# Substitutions in a minibinder against a Streptomyces Imm50 family immunity protein

The target is an Imm50 family immunity protein from Streptomyces.

Target sequence: MWVELLSNPAGITSVYGGTVPPLEGVHIHEVTLSREGPLLKVRLDLPEYPAKAPKKWMTQGCDTVQIEISLGGVRDVTVFGFGTDPIADIILTRTDSIKVEVVSSQVRIQATADSAFVSSISAYQGGRQDEF

Starting minibinder sequence: QALYDYFELDDHHVHISIEDGELRLRATDLDDPKANILDIRLEFDPRLGIATVTIIDKDGDRYVFELQ

In silico complex, binder last:
């Protein structure tokens, strides 16, 4: 489970409990490769909204959880392809280091990192606008 | 903002090319102090049907490439 590889799992597990969704078919908004860190950052919508969402999110009518996953000490980054389809699978594996692969119909991103962490968790009301 | 058939940049362990709407990026070591690139951002906007590559250098200059 990708959460087990995080250096800071408490933020996401406090929102989802033991039912954190997989990173399959996620809607990716942004991928940033930053020299500061160095970091690879992926901002994405999770495929499921939590059953026991924070009260603030419920009061605001949120239906979508967005996170940013940051990969620290990142190196050996490759990107092949590019396109407008935002739907991807994210695969994290650990051996001596963390390997990440982001794969969509149009894009494949690969990198090696020392750590993975969730740097942002937020929610918004997004699905209704997309449906119309 | 411009649609490009070709773009290439090689900057101390970072290589970026865009050719015929296809991005290729390889970055082996990002913290080389001689490198001028700070950020490379890939953005996906399904509402507008565009995807964007933004390169930001250490001087704050931006180079933006869009796909549709």
């Amino acid at each position: 489970m990708w959460v087990e590889l995080l250096s800071n799992p408490a933020g996401i597990t406090s929102v989802y409990g033991g039912t954190v969704p997989p990173l399959e078919g996620v809607h990716i908004h942004e991928v940033t490769l930053s020299r500061e860190g160095p970091l690879l950052k992926v901002r994405l919508d999770l495929p499921e909204y939590p059953a026991k969402a924070p009260k603030k999110w419920m009061t605001q009518g949120c239906d979508t959880v967005q996170i940013e996953i940051s990969l620290g000490g990142v190196r050996d980054v490759t990107v092949f392809g590019f396109g407008t389809d935002p739907i991807a699978d994210i695969i994290l594996t650990r051996t001596d280091s963390i390997k990440v692969e982001v794969v969509s119909s149009q894009v494949r991103i690969q990198a090696t990192a020392d750590s993975a962490f969730v740097s942002s968790i937020s929610a918004y009301q997004g699905g209704r606008q997309d449906e119309f | 903002q411009a649609l490009y058939d070709y773009f290439e940049l090689d900057d101390h362990h970072v290589h970026i090319s865009i050719e015929d709407g296809e991005l290729r990026l390889r970055a082996t070591d990002l913290d080389d102090p001689k490198a001028n690139i700070l950020d490379i951002r890939l953005e996906f906007d399904p509402r507008l049907g565009i995807a964007t590559v933004t390169i930001i250098d250490k001087d704050g200059d931006r180079y933006v490439f869009e796909l549709q």

All structures and effects on binding described here are computed, and none is measured.

## L30I

With L30I, in a binder loop, the modelled interface improves greatly. Leu30 lies against target Leu33, Pro38 and Val74, whereas Ile30 keeps Leu33 and Pro38 and exchanges Val74 for Arg35. Both side chains are hydrophobic and equal in size, so the gain probably reflects shape, with isoleucine branching closer to the backbone. This variant becomes the parent, the design on which further substitutions are made.

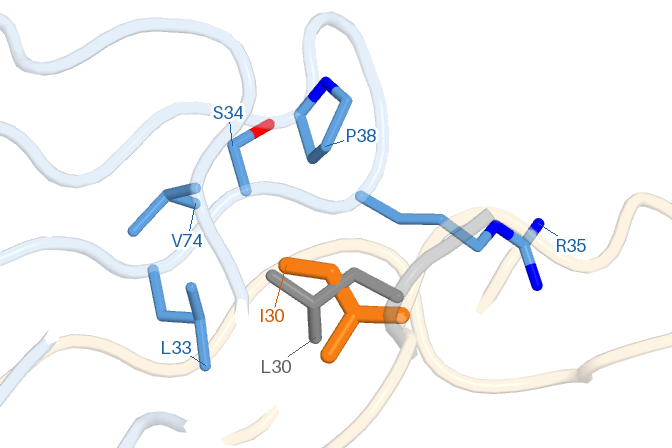
L30I beside target Leu33, Arg35, Pro38 and Val74, with the old side chain in gray, the new one in orange and target residues in blue. Only one of the repeated predictions is pictured each time, with dashes for its possible hydrogen bonds; the discussion ignores those that don't recur across predictions.

## D31S

Substituting the next loop residue, D31S, improves the modelled interface. Ser31 touches target Pro38 just as Asp31 does, but binder Ile30 leaves Pro38, meets target Ser34 and forms a backbone hydrogen bond to target Arg35. Binder Leu67 also reaches target Gly83. A small, neutral residue may let the loop settle more favorably, and D31S is carried forward.

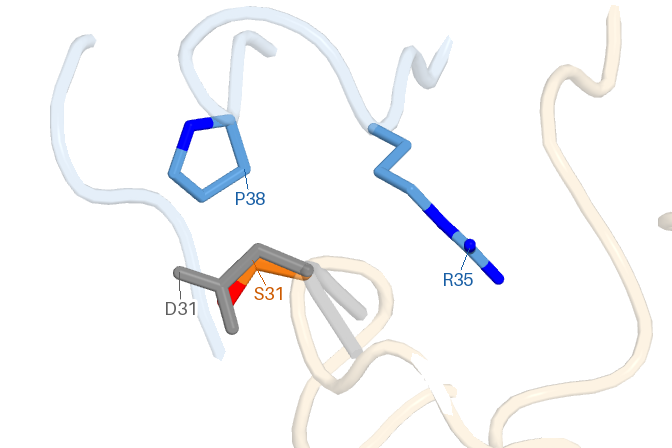
D31S with target Arg35 and Pro38.

## D32A and R41K

When D32A in the loop is combined with R41K in strand 4, the modelled interface deteriorates sharply. Ala32 retains the backbone hydrogen bond to target Arg35, and Lys41, like Arg41, rests against target Glu30 and forms a salt bridge with it. The contacts therefore do not explain the loss. The parent is retained.

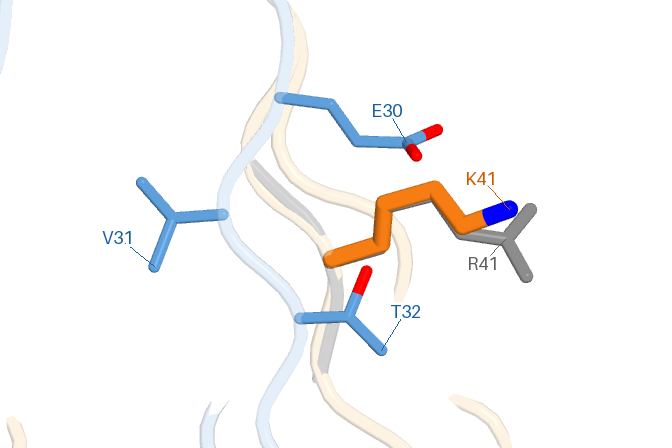
R41K near target Glu30, Val31 and Thr32.

## R24L and I40V

The pair R24L and I40V leaves the modelled interface essentially unchanged. In strand 3, Leu24 contacts target Phe80 as Arg24 does, suggesting that this contact needs no charge. In strand 4, the shorter Val40 keeps its backbone pairing with target Leu33 but no longer packs against it, and binder Leu67 loses touch with target Gly83. Neither substitution is kept.

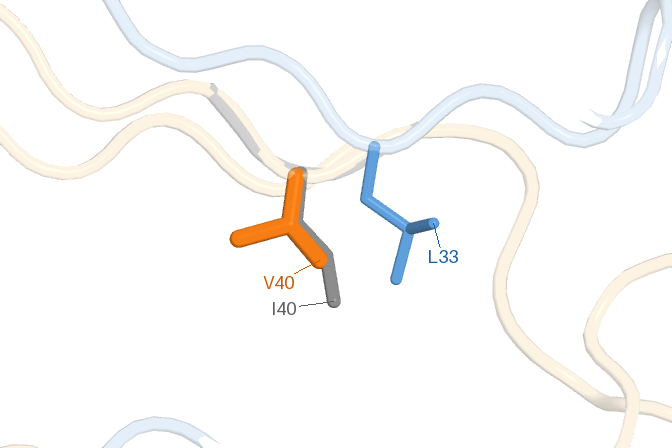
I40V opposite target Leu33.

## R41K

R41K alone makes little difference to the modelled interface. Lysine preserves the packing and salt bridge with target Glu30, although binder Glu43 no longer lies against that residue. The earlier deterioration thus points to D32A, alone or in combination with R41K; perhaps the aspartate side chain helps to shape the binder loop. The parent keeps Arg41.

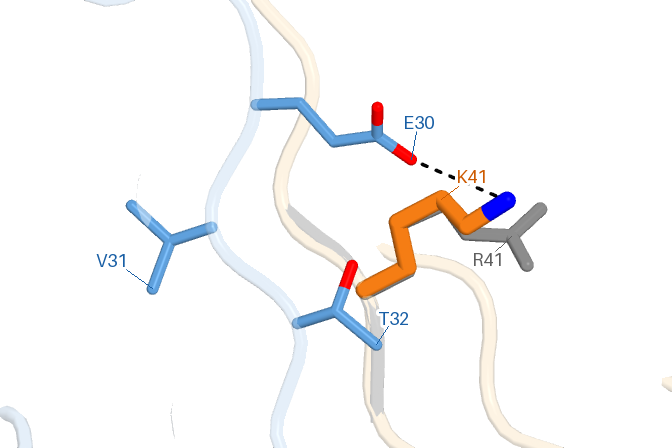
R41K and the target strand residues Glu30, Val31 and Thr32.

## I30D, A51I and L67K

In the variant carrying I30D, A51I and L67K, the modelled interface deteriorates severely, and the binder can no longer be placed reliably. In the parent, Ile30 covers target Leu33, Ser34 and Arg35, while Ala51 in strand 5 and Leu67 in strand 6 both meet target Phe82. Two hydrophobic residues become charged and a small one grows, so either buried charge or crowding could be responsible. All three substitutions are discarded.

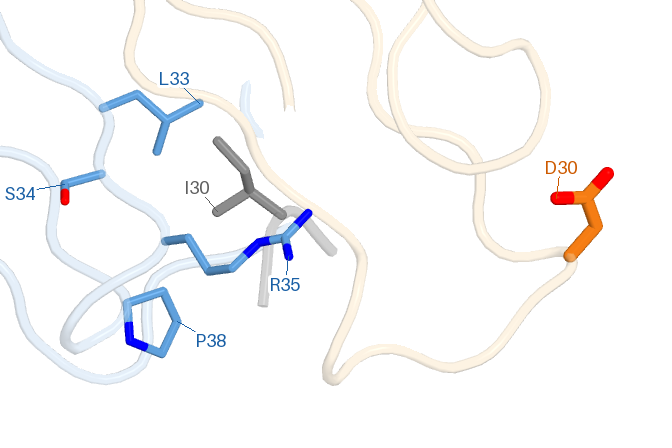
I30D, superimposed on the parent's pose, with target Leu33, Ser34, Arg35 and Pro38.

## A35V and V53I

Together, A35V and V53I improve the modelled interface. Val35 in the binder loop keeps the backbone hydrogen bond to target Arg35, and Ile53 in strand 5 stays against target Phe82. Binder Ser31 gains its own backbone hydrogen bond to target Arg35. Fuller packing around the aromatic ring or a better seated loop could account for the gain, but the effects cannot be separated. Both substitutions enter the parent.

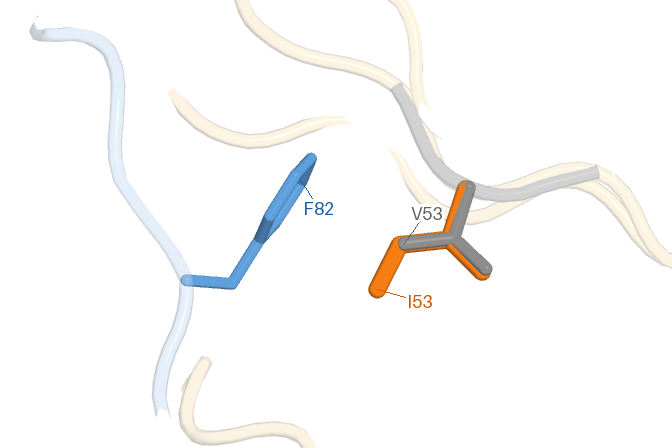
V53I next to target Phe82.

## L25F and V35I

L25F in strand 3 and V35I in the loop cause the modelled interface to deteriorate markedly. Phe25 keeps the packing and backbone pairing of Leu25 with target Val79 and also reaches target Leu33 and Val77, while Ile35 retains its backbone hydrogen bond to target Arg35. However, binder Ile30 loses contact with target Ser34, and binder Ser31 and Leu38 lose their interactions with target Arg35. The added bulk may displace the loop, outweighing the new contacts. The parent stands.

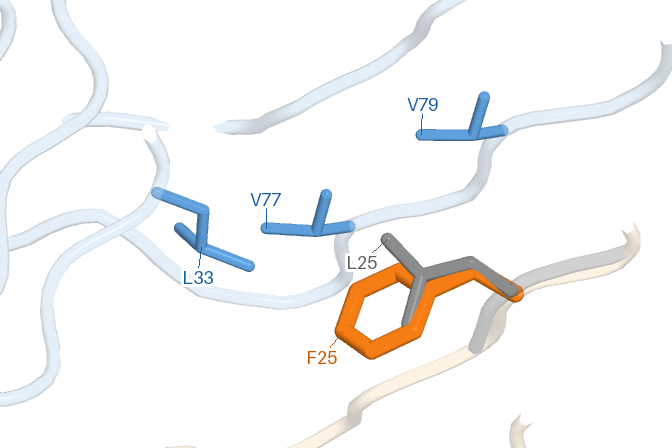
L25F among target Leu33, Val77 and Val79.

## A27G, I40Q and F44M

With A27G, I40Q and F44M, the modelled interface deteriorates greatly, leaving no dependable binding arrangement. In the parent, Ala27 pairs its backbone with target Asp76 and Val77, Ile40 packs against target Leu33, and Phe44 sits among target Ile28, Phe82 and Pro86. Glycine could loosen strand 3, while glutamine adds polarity and methionine removes an aromatic ring on strand 4. Their individual contributions are unknown, and none is kept.

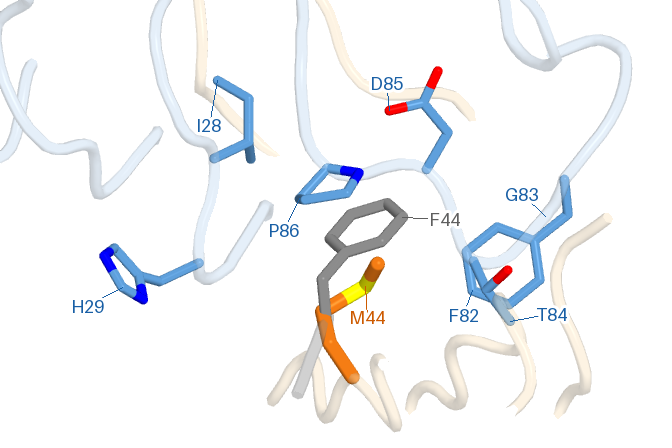
F44M, overlaid on the parent's pose, with target Ile28, His29, Phe82 and Pro86.

## E22M and V35Y

Introducing E22M in strand 3 and V35Y in the loop makes the modelled interface deteriorate strongly. Met22 keeps the contact with target Phe80 and adds Gly81, and Tyr35 adds packing to its backbone hydrogen bond with target Arg35. Binder Ile30 also regains target Pro38. Yet binder Ser31 and Asp32 both lose their backbone hydrogen bonds to target Arg35, which plausibly costs more than the packing provides. The variant is set aside.

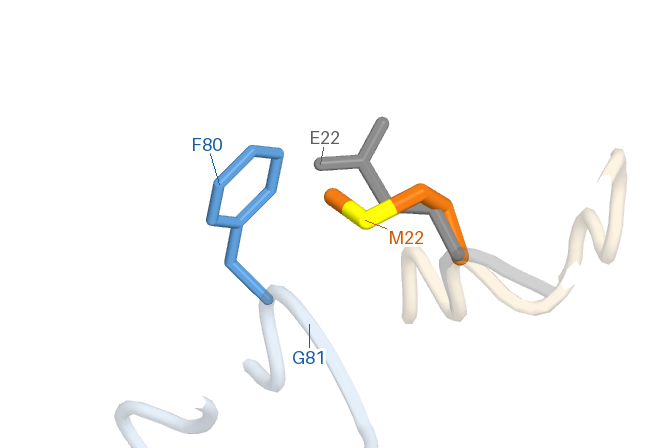
E22M beside target Phe80 and Gly81.

## I30T, L42K and L67Y

For I30T, L42K and L67Y combined, the modelled interface deteriorates steeply, and the binder's position becomes uncertain. The parent's Leu42, in strand 4, lies against target Val31 and Phe82, a nonpolar setting likely to disfavor lysine. Replacing Ile30 near target Leu33, or Leu67 near target Phe82, may also contribute. The parent is unchanged.

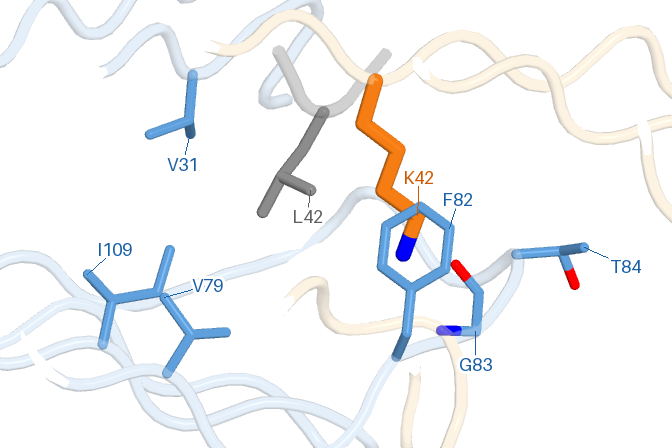
L42K, placed on the parent's pose, with target Val31, Val79, Phe82 and Ile109.

## L42D

With the single substitution L42D, the modelled interface deteriorates severely, and no trustworthy complex is predicted. Leu42 supplies both backbone pairing with target Val31 and packing against Val31 and Phe82. Aspartate is costly to remove from water and is a poor strand former, so it probably undermines both roles. Leu42 is retained.

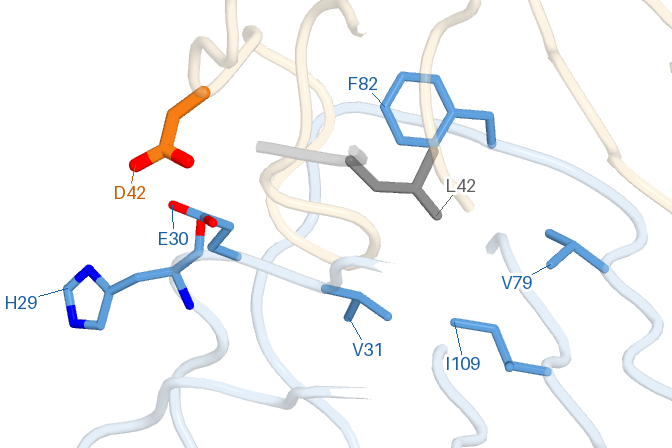
L42D, superimposed on the parent's pose, near target Val31, Val79, Phe82 and Ile109.

## L38S, F44W and I50R

The combination of L38S, F44W and I50R improves the modelled interface. Trp44 preserves the packing of Phe44 against target Ile28, Phe82 and Pro86 and its backbone pairing with His29. The larger ring also reaches target Glu30, Val31 and Thr84, and it donates a hydrogen bond to the Gly83 backbone, which a phenylalanine ring cannot do.

Ser38 interacts with target Arg35 as Leu38 does, and binder position 50 only grazes target Thr84 before and after. Tryptophan is therefore the likeliest contributor, although no variant isolates it. All three substitutions pass into the parent.

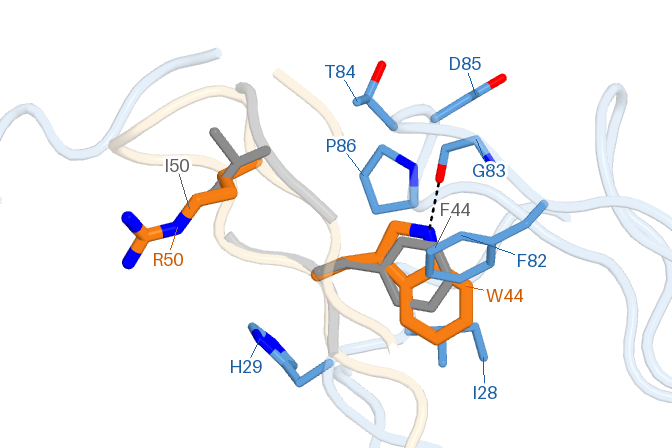
F44W and I50R with target Ile28, His29, Phe82, Gly83, Thr84 and Pro86.

## P46I

After P46I, in the loop following strand 4, the modelled interface holds roughly steady. Ile46 keeps the proline's contact with target His27 and adds Pro86, while binder Asp39 loses its hydrogen bond to target Ser34. These changes may offset each other. Pro46 remains in the parent.

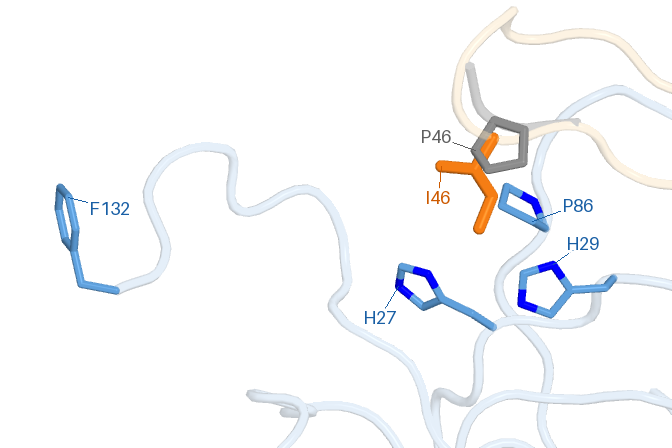
P46I near target His27, His29 and Pro86.

## L25N and L42A

When L25N is paired with L42A, the modelled interface deteriorates greatly, with no well-defined placement of the binder. In the parent, Leu25 contacts target Val79 and Leu42 contacts target Phe82, and each pairs its backbone with a target strand. Neither replacement is charged, which suggests that losing hydrophobic bulk on these strands is damaging in itself. Both leucines are kept.

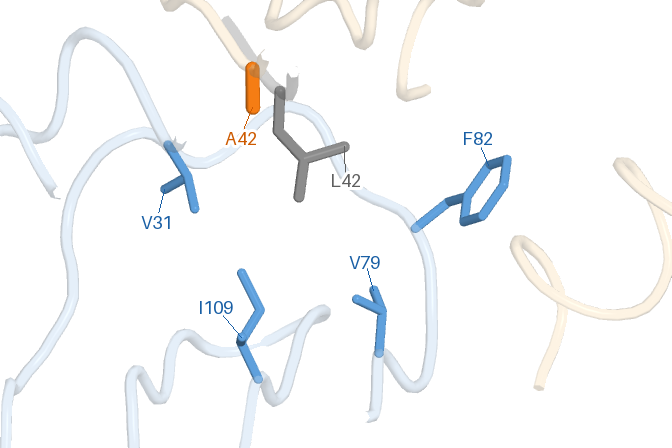
L42A with target Val31, Val79, Phe82 and Ile109.

## R47E

The charge reversal R47E has no appreciable effect on the modelled interface. Neither arginine nor glutamate makes a persistent target contact from this loop position, which probably explains the tolerance. The substitution is not adopted.

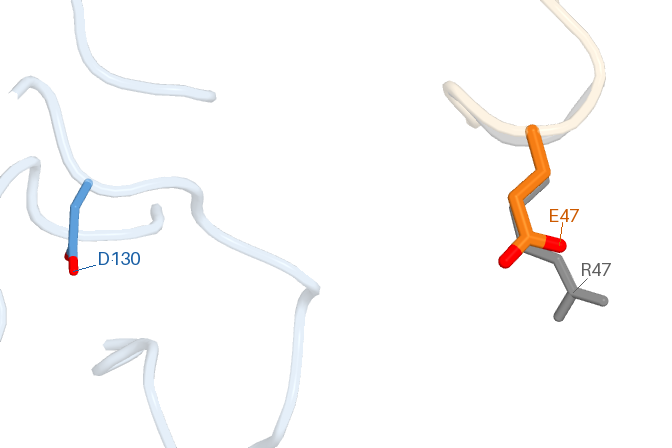
R47E with target Asp130.

## The final design and what the target favors

The best design is the variant that adds L38S, F44W and I50R to the earlier L30I, D31S, A35V and V53I. Its interface is predicted with confidence and is greatly improved over that of the starting design.

Final sequence: QALYDYFELDDHHVHISIEDGELRLRATDISDPKVNISDIRLEWDPRLGRATITIIDKDGDRYVFELQ

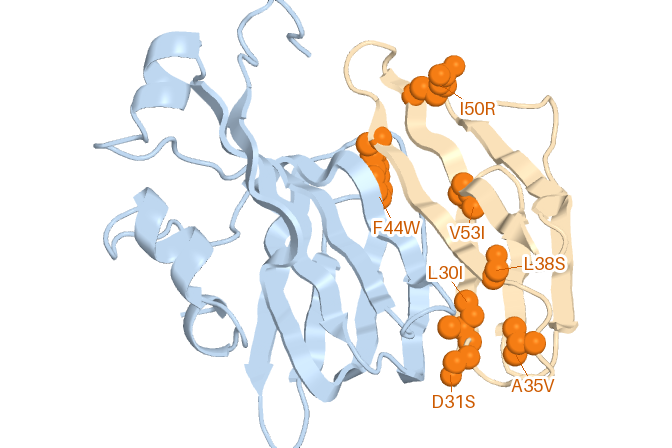
The final complex, with the target in pale blue, the binder in pale orange and side chains that differ from the start as orange spheres.

The predictions favor a binder that pairs its backbone with two stretches of the target: binder strand 3 along target Asp76 to Gly81, and strand 4 along target His29 to Arg35. Hydrophobic side chains accompany this pairing, with binder Leu23 and Leu25 against target Val79, and binder Ile40, where valine appears tolerable, against target Leu33. Target Phe82 is surrounded by binder Leu42, Trp44, Ala51, Ile53 and Leu67. The clearest need is for a nonpolar residue such as leucine at position 42, while position 44 appears to suit a large aromatic ring that can donate a hydrogen bond.

Around target Arg35, the predictions favor a binder loop with Ile30, Ser31 and probably Asp32, held by backbone hydrogen bonds. Valine is accommodated at binder position 35, and either arginine or lysine at position 41 can pair with target Glu30. Binder positions 24, 46 and 47 tolerate the replacements tried.

The predictions argue against charge at binder position 42 and, on evidence from combined substitutions, against polar or much smaller residues at the main hydrophobic contacts. Extra bulk at binder positions 25 and 35 also warrants caution, because variants that gain packing while losing loop hydrogen bonds to target Arg35 have much poorer modelled interfaces.